The site considered here, on a bacterial DUF6036 domain-containing protein, mixes acidic and basic side chains with aromatic and aliphatic ones across helices, strands and loops. A binder must cover the apolar surface without leaving charged or polar groups buried and unpaired. The binder is a 116-residue nanobody, numbered sequentially along its chain rather than by an antibody scheme. All structures and binding effects below are computed, not measured, and may be mistaken.

Target sequence: MIFEEIIVKIAKEFDKKKIPYMIVGGQAVLLYGEPRLTEDIDITLGVDIDFLDEIKKVCKKCGLLMIKGITDDFTKKTNVLPCVEKSNRIKVDFIFSYSDYEKQAMNKARRVKIANTFVKFASPEDVIIHKIVAGRPRDMEDIKNILLKQNRKIDKDYIVKWLDEFSKLENYKNIKSEFQKILKSCLNT

Starting binder sequence: EVQLVESGGGLVQAGGSLGLSCSASGLKYGFTSKGWYRQAPGKQREFVARIASDEISNYADTVKGRFTISRDNAKNTVYLQMNSLKPEDTAVYYCSSRVFRGIKYWGQGTLVTVSS

This is the structural model for those sequences.
Amino acid sequence: MIFEEIIVKIAKEFDKKKIPYMIVGGQAVLLYGEPRLTEDIDITLGVDIDFLDEIKKVCKKCGLLMIKGITDDFTKKTNVLPCVEKSNRIKVDFIFSYSDYEKQAMNKARRVKIANTFVKFASPEDVIIHKIVAGRPRDMEDIKNILLKQNRKIDKDYIVKWLDEFSKLENYKNIKSEFQKILKSCLNT
Amino acid sequence: EVQLVESGGGLVQAGGSLGLSCSASGLKYGFTSKGWYRQAPGKQREFVARIASDEISNYADTVKGRFTISRDNAKNTVYLQMNSLKPEDTAVYYCSSRVFRGIKYWGQGTLVTVSS
Repeated sequence: MIFEEIIVKIAKEFDKKKIPYMIVGGQAVLLYGEPRLTEDIDITLGVDIDFLDEIKKVCKKCGLLMIKGITDDFTKKTNVLPCVEKSNRIKVDFIFSYSDYEKQAMNKARRVKIANTFVKFASPEDVIIHKIVAGRPRDMEDIKNILLKQNRKIDKDYIVKWLDEFSKLENYKNIKSEFQKILKSCLNT
Repeated sequence: EVQLVESGGGLVQAGGSLGLSCSASGLKYGFTSKGWYRQAPGKQREFVARIASDEISNYADTVKGRFTISRDNAKNTVYLQMNSLKPEDTAVYYCSSRVFRGIKYWGQGTLVTVSS
């Protein structure tokens, strides 16, 4: 359970330092949707880039190495700190996302017991929101599988409400219609 | 469309005070964290202050005790009260709003000049 060991180590340090976080991406898809190969750990942080040095300290303590050639300026521009776990060469990406949306999303995060540690995972609704905004074909498949597997447990009105707000952004005007299309396809199945 | 408009910049003597405001439009709720950044000529843009919707605030060490950020969610407005101004505070001050995972909006900036 190499992924779980890495995740638990990180979660313990973030809880100790009271850094808001949640697991997203492929690890969250394994939790809510259909099993698939995933080789990465994606963690959304409820702090801004001014915490970069604190996150680097957590990385060192957890046996994570910064990717060679990645500067602080790269992370400041992209909001992504890419790391690799030393022993197993597993990619771990930290995404700095300090916003009112992410704060409320983290309050909705599900506490999942792994070994003797509760780990925070994004809710299935917030996994869907993250993936519809990302917009890759793989993300659309993940959304559909989560909707099918979770059935009536998904708060679709919550998702639509946030997609309405995000669709006011220039590059995201179609995300609500994309979600409705996926939702229709699930109802016809 | 989302728009951020800063106002309140100007020329002020060292030791003086200045209040900045930033009006946001295009989002119905105060879903966004609000912040102030500044950029002096030839320097990188740097963090000054931010405030969440629950009004928890954070400040750069260089401005702690002198600057106060506040927000009025009903008006979609964020404020920066700057006291005990120094020539080092001279910069273009930018309002920011963070919506989601790397999605940020910036105002056009307002110039603050602190003369010695």

Each design mutates the best binder so far, called the reference, and is compared with it. The first reference is the starting binder, which has no reliably modelled position on the target.

## Design 1: Y105->Q

With Y105->Q in CDR3, predicted binding stays about where it was. An aromatic ring gives way to a smaller, polar amide, but neither version docks convincingly, so no contacts can be compared. The starting binder remains the reference.

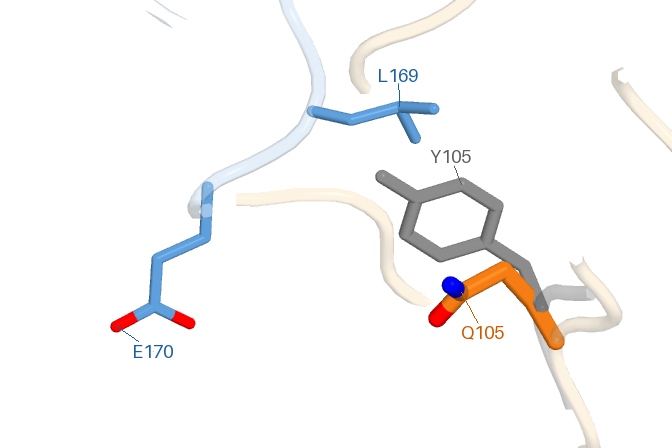
Y105->Q with target L169 and E170, in the colours of all close-ups: old side chain gray, new one orange, target residues blue. Dashes in these pictures mark polar contacts in a single prediction; only those that persist from model to model count as bonds in the text.

## Design 2: K28->P/T32->S

In silico, K28->P/T32->S in CDR1 should raise affinity for the target. A defined binding mode now emerges, in which P28 grazes target E165 and L169, and S32 forms a backbone hydrogen bond with target D100. Proline restricts the backbone and serine removes a methyl group, so the pair may favor a loop shape that fits, although their contributions cannot be separated. This design becomes the reference.

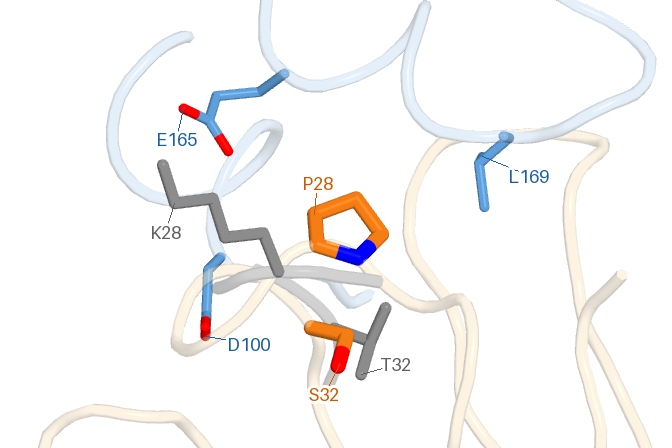
K28->P/T32->S with target D100, E165 and L169, the old binder superimposed on the new pose.

## Design 3: P28->I/V99->A

P28->I/V99->A, spanning CDR1 and CDR3, is likely a setback. In the reference, P28 lightly touches target E165 and L169, while V99 rests against target F166 and L169. The mutant has no dependable pose. Isoleucine frees the backbone and alanine shortens a hydrophobic contact, and either could be responsible. Neither is kept.

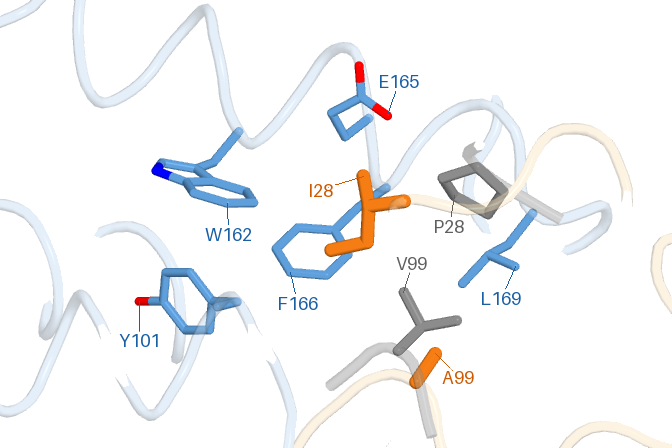
P28->I/V99->A with target Y101, W162, E165, F166 and L169.

## Design 4: F100->K/R101->M

Carrying F100->K/R101->M in CDR3, the binder is predicted to interact more weakly than the reference. F100 sits among target Y101, I129, H130, V133 and F166. R101 hydrogen-bonds to target T44 and H130, lies against I95 and H130, and makes a backbone hydrogen bond with S97. After mutation, the binder no longer docks reliably. Placing a charge in a largely apolar pocket is plausibly costly, as is removing the neighboring polar side chain. Both mutations are discarded.

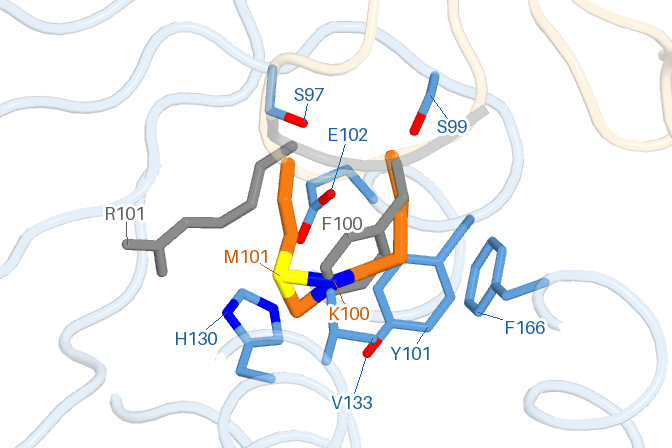
F100->K/R101->M with target S97, S99, Y101, E102, H130, V133 and F166.

## Design 5: F31->Y

For F31->Y in CDR1, the computed verdict is an essentially equivalent binder. Both rings lie against target W162 and E165, and the added hydroxyl finds no evident partner. Binder R101 gains a backbone hydrogen bond with target E102, without a net benefit. The reference is unchanged.

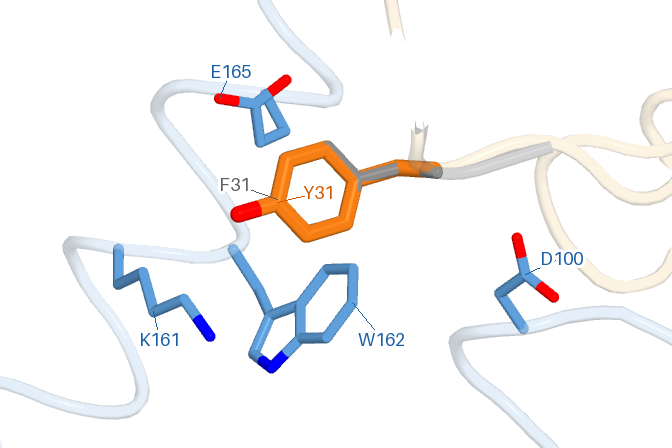
F31->Y with target D100, K161, W162 and E165.

## Design 6: R50->E/R98->S

When it comes to R50->E/R98->S, in CDR2 and CDR3, predicted binding gets worse. R50 forms a salt bridge with target D50 and leans on Y98. R98 pairs with target D48, hydrogen-bonds to N79 and covers S97, Y98 and S99. The mutant cannot be placed with confidence. Removing both positive charges while bringing a carboxylate toward these aspartates may turn attraction into repulsion. The pair is not retained.

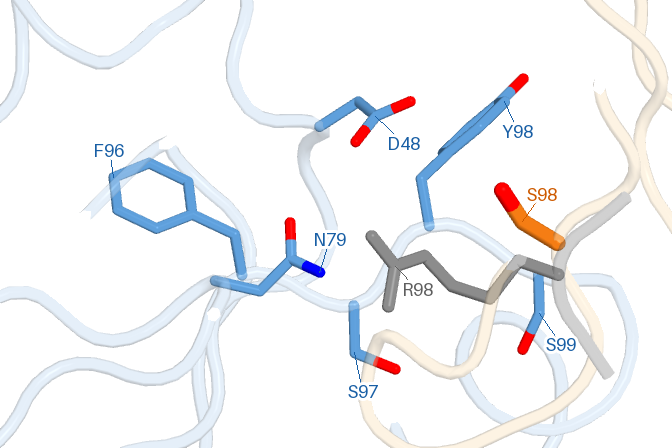
R98->S with target D48, N79, F96, S97, Y98 and S99.

## Design 7: A52->V

In silico, A52->V in CDR2 should lower affinity. A52 only brushes target Y98, D100 and K103, and with valine the binding mode becomes uncertain. Valine branches directly beside the backbone, so it may crowd the loop or the target at close range. The reference keeps alanine.

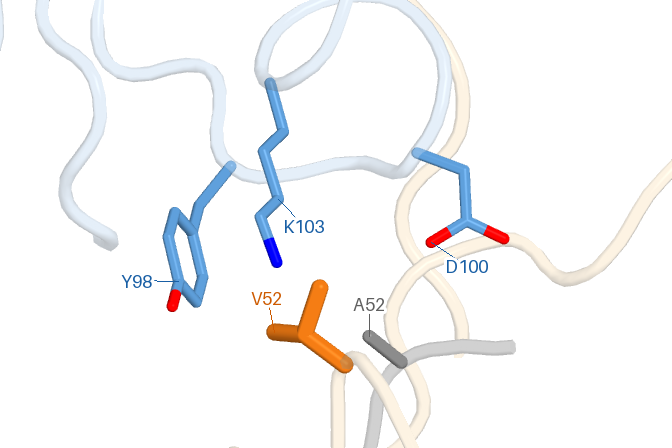
A52->V with target Y98, D100 and K103.

## Design 8: R50->L/A52->Y

R50->L/A52->Y in CDR2 is likely a wash. L50 makes no persistent target contact, giving up the arginine's salt bridge with target D50 and its packing on Y98, but Y52 now lies against that tyrosine. Binder R101 also loses its hydrogen bond to target T44, and binder K104 its salt bridge with target D48. Aromatic packing may offset these losses. Position 52 evidently has room for a large residue, at least alongside L50. The reference stands.

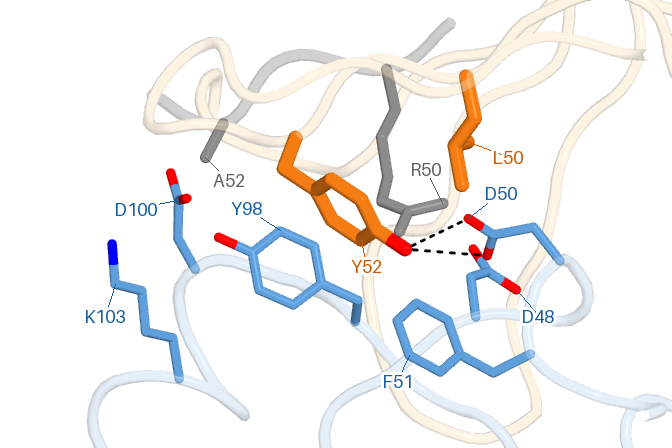
R50->L/A52->Y with target D48, D50, F51, Y98, D100 and K103.

## Design 9: Y105->R

Carrying Y105->R in CDR3, the binder is expected to hold the target less tightly than the reference does. Y105 rests on target L169, whereas the arginine variant has no trustworthy pose. A charged group is probably a poor partner for that leucine. The neutral result for glutamine in design 1 says little here, since that binder had no defined pose to lose. Tyrosine stays.

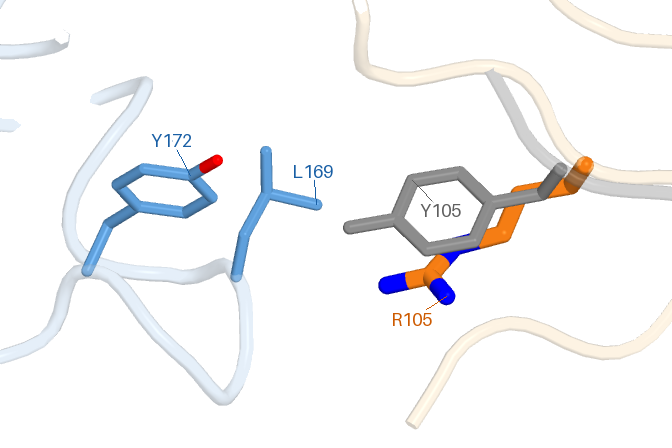
Y105->R with target L169 and Y172.

## Design 10: F31->V/R98->S

For F31->V/R98->S, in CDR1 and CDR3, the computed verdict is an improved binder. V31 keeps the contacts with target W162 and E165 and adds F166. S98 merely skims target Y98 and S99, giving up the arginine's bonds to D48 and N79. Binder V99, R101 and G102 gain backbone hydrogen bonds with target S99, E102 and N79, respectively, although V99 leaves target L169 and R101 loses its bond to target T44.

Smaller side chains may let CDR3 settle closer, but neither mutation can be credited alone. Since R98->S is tolerated here, suspicion for design 6 falls more on R50->E. This design becomes the reference.

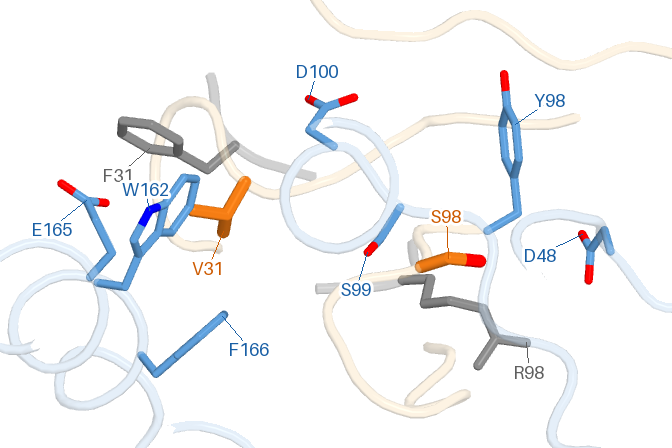
F31->V/R98->S with target D48, Y98, S99, D100, W162, E165 and F166.

## Design 11: F100->M

With F100->M in CDR3, predicted binding gets much better. Methionine touches the same target residues as phenylalanine, namely Y101, I129, H130, V133 and F166, so the contacts at this position do not explain the gain. A flexible, unbranched side chain may fit the pocket with less strain than a rigid ring.

In the framework, Y37 now meets target I49, and R45 makes a backbone hydrogen bond with target K76 while approaching the like-charged K77. Binder S53, D54 and G102 lose bonds to target D100, K103 and N79, respectively. The mutant is the new reference.

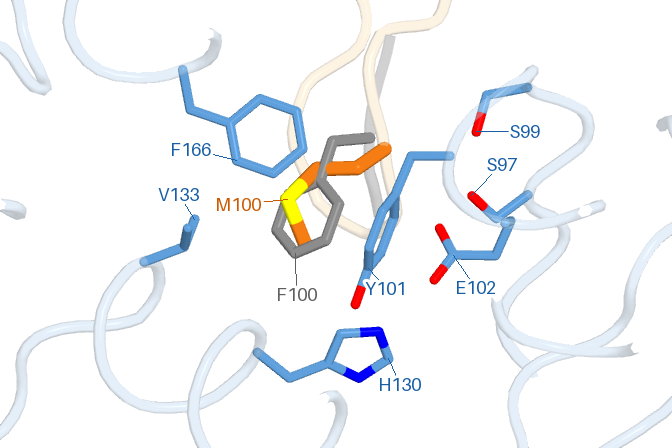
F100->M with target S97, S99, Y101, E102, H130, V133 and F166.

## Design 12: Y29->Q/S53->D

In silico, Y29->Q/S53->D, in CDR1 and CDR2, should reduce affinity. Position 29 remains in marginal contact with target E165. S53 hydrogen-bonds to target D100, whereas D53 makes a backbone bond but presses its own negative charge against that aspartate. Binder D54 regains its salt bridge with target K103, and binder R101 loses one with target D42. Repulsion at position 53 is a plausible cause, though it is not isolated. Neither mutation is kept.

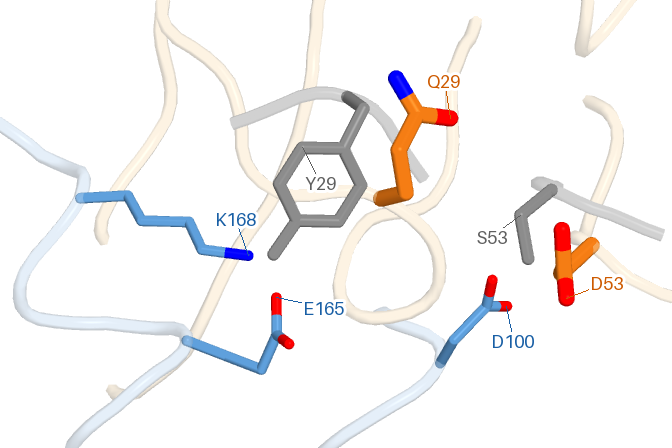
Y29->Q/S53->D with target D100, E165 and K168.

## Design 13: D54->R/M100->W

D54->R/M100->W, in CDR2 and CDR3, is likely a major setback. D54 just reaches target K103, while R54 has no lasting contact. W100 retains target H130, V133 and F166 and reaches Y172, but loses Y101 and I129. The binder shifts, gaining some CDR1 and CDR2 contacts while framework Y37 and Q44 lose their hydrogen bonds to target D48 and K76. The indole is probably too bulky for the pocket, although R54 may contribute. The reference is retained.

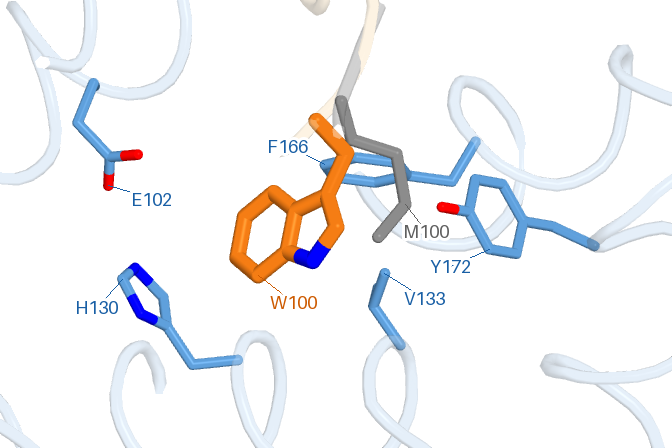
M100->W with target E102, H130, V133, F166 and Y172, the old binder superimposed on the new pose.

## Design 14: A52->M/M100->F

Carrying A52->M/M100->F, in CDR2 and CDR3, the binder forms a weaker modelled interaction than the reference. M52 lies across target Y98, S99, D100 and K103, where alanine only grazes the last two, and binder S33, S53 and N58 gain hydrogen bonds. F100 contacts the same pocket residues as methionine. In light of design 11, the return of phenylalanine probably outweighs the added contacts. The pair is set aside.

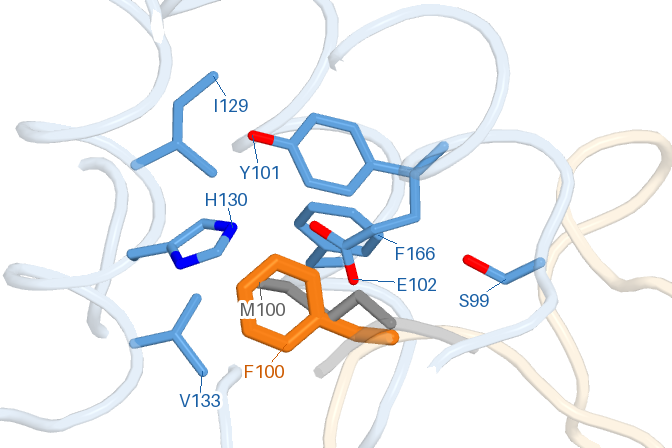
M100->F with target S99, Y101, E102, I129, H130, V133 and F166.

## Design 15: P28->I/R101->H

For P28->I/R101->H, in CDR1 and CDR3, the computed verdict is an impaired binder. P28 rests on target L169, whereas I28 only skims E165, K168 and L169. H101 preserves the arginine's hydrogen bond to target T44, its packing on I95 and H130 and its backbone bonds with S97 and E102, but not its salt bridge with D42. Binder I103 also loses target V133. Either mutation could be responsible, though P28->I also features in the weaker design 3. Neither is adopted.

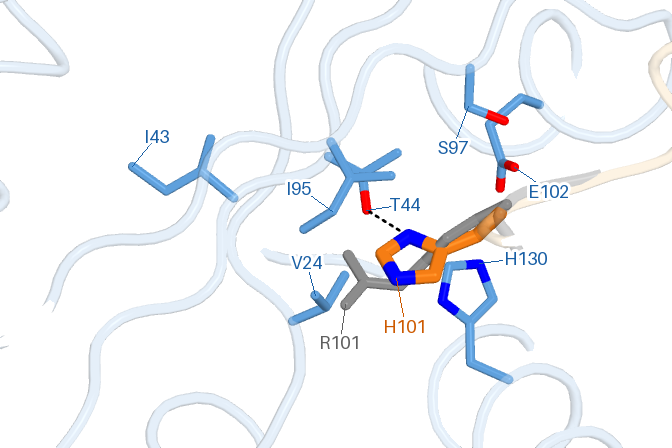
R101->H with target V24, I43, T44, I95, S97, E102 and H130.

## Design 16: P28->R/R101->E

With P28->R/R101->E, in CDR1 and CDR3, predicted binding is about unchanged. Position 28 exchanges contact with target L169 for K168. E101 loses the salt bridge with target D42 and sits near the like-charged E102, yet keeps the T44 hydrogen bond, the packing on I95 and H130, and the backbone bonds. The contacts do not explain why this charge reversal is tolerated. Unless R28 compensates, the salt bridge appears dispensable. The reference stays as it is.

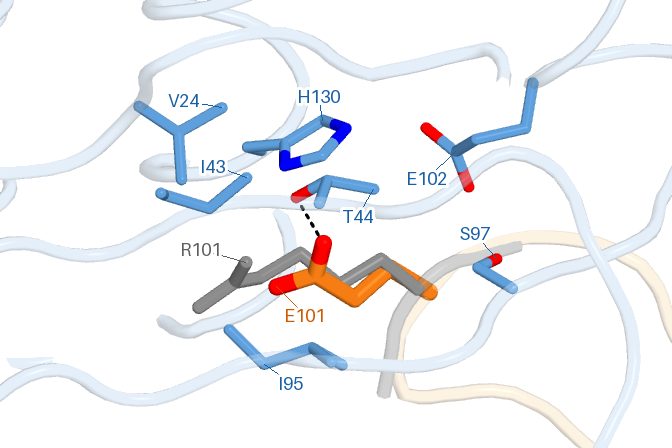
R101->E with target V24, I43, T44, I95, S97, E102 and H130.

## Design 17: A52->M

In silico, A52->M in CDR2 should raise affinity. Slight contact with target D100 and K103 becomes full packing across Y98, S99, D100 and K103. Binder S33 gains a hydrogen bond to the backbone of target Y98, and binder S53 a backbone bond with target D100. Unlike valine, methionine can reach this surface without branching near the backbone, which may explain the difference. The result also points to M100->F as the liability in design 14. The mutation is kept.

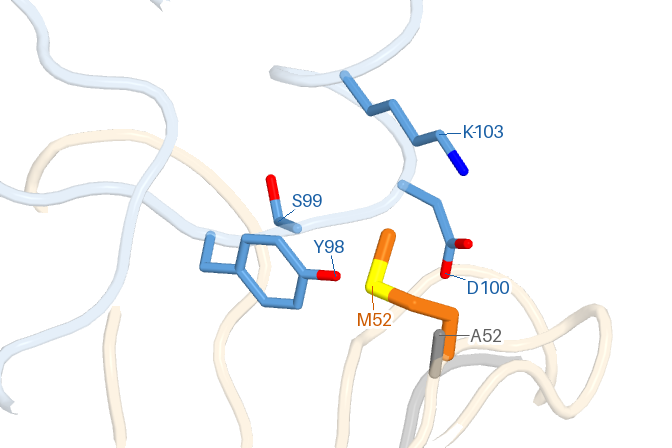
A52->M with target Y98, S99, D100 and K103.

## The resulting binder

Design 17 is the best overall, with a confidently modelled interface and predicted binding far better than that of the starting binder. It carries K28->P/F31->V/T32->S/A52->M/R98->S/F100->M.

Final binder sequence: EVQLVESGGGLVQAGGSLGLSCSASGLPYGVSSKGWYRQAPGKQREFVARIMSDEISNYADTVKGRFTISRDNAKNTVYLQMNSLKPEDTAVYYCSSSVMRGIKYWGQGTLVTVSS

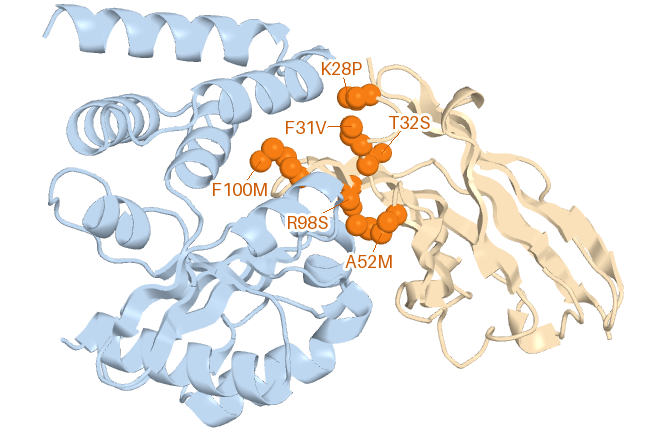
The whole final complex, with the target pale blue, the binder pale orange and side chains that differ from the start as orange spheres.

## What the target favors

The predictions place CDR3 at the center of the interface. At binder position 100, they favor a flexible apolar side chain in the pocket formed by target Y101, H130, V133 and F166. Methionine outperforms phenylalanine, and designs with lysine or tryptophan fare poorly. Binder V99, I103, Y105 and P28 cover the adjoining surface around target L169. Position 101 packs on target I95 and H130 and hydrogen-bonds to T44 and, through backbone bonds, to S97 and E102. Arginine serves there, but its charge may not be essential.

At position 52, the predictions favor a long, unbranched side chain lying across target Y98 to K103. Binder R50 and K104 complement the acidic patch of target D48 and D50, while framework Y37, Q44, R45, F47 and W106 engage that patch and target K76 and K77. P28 with S32, and V31 with S98, are supported only as pairs.

The predictions disfavor valine at position 52 and arginine at 105. With less certainty, because these were tested only in combination, they also disfavor acidic residues at 50 and 53, which face target aspartates, isoleucine at 28, alanine at 99, and charge or excess bulk at 100.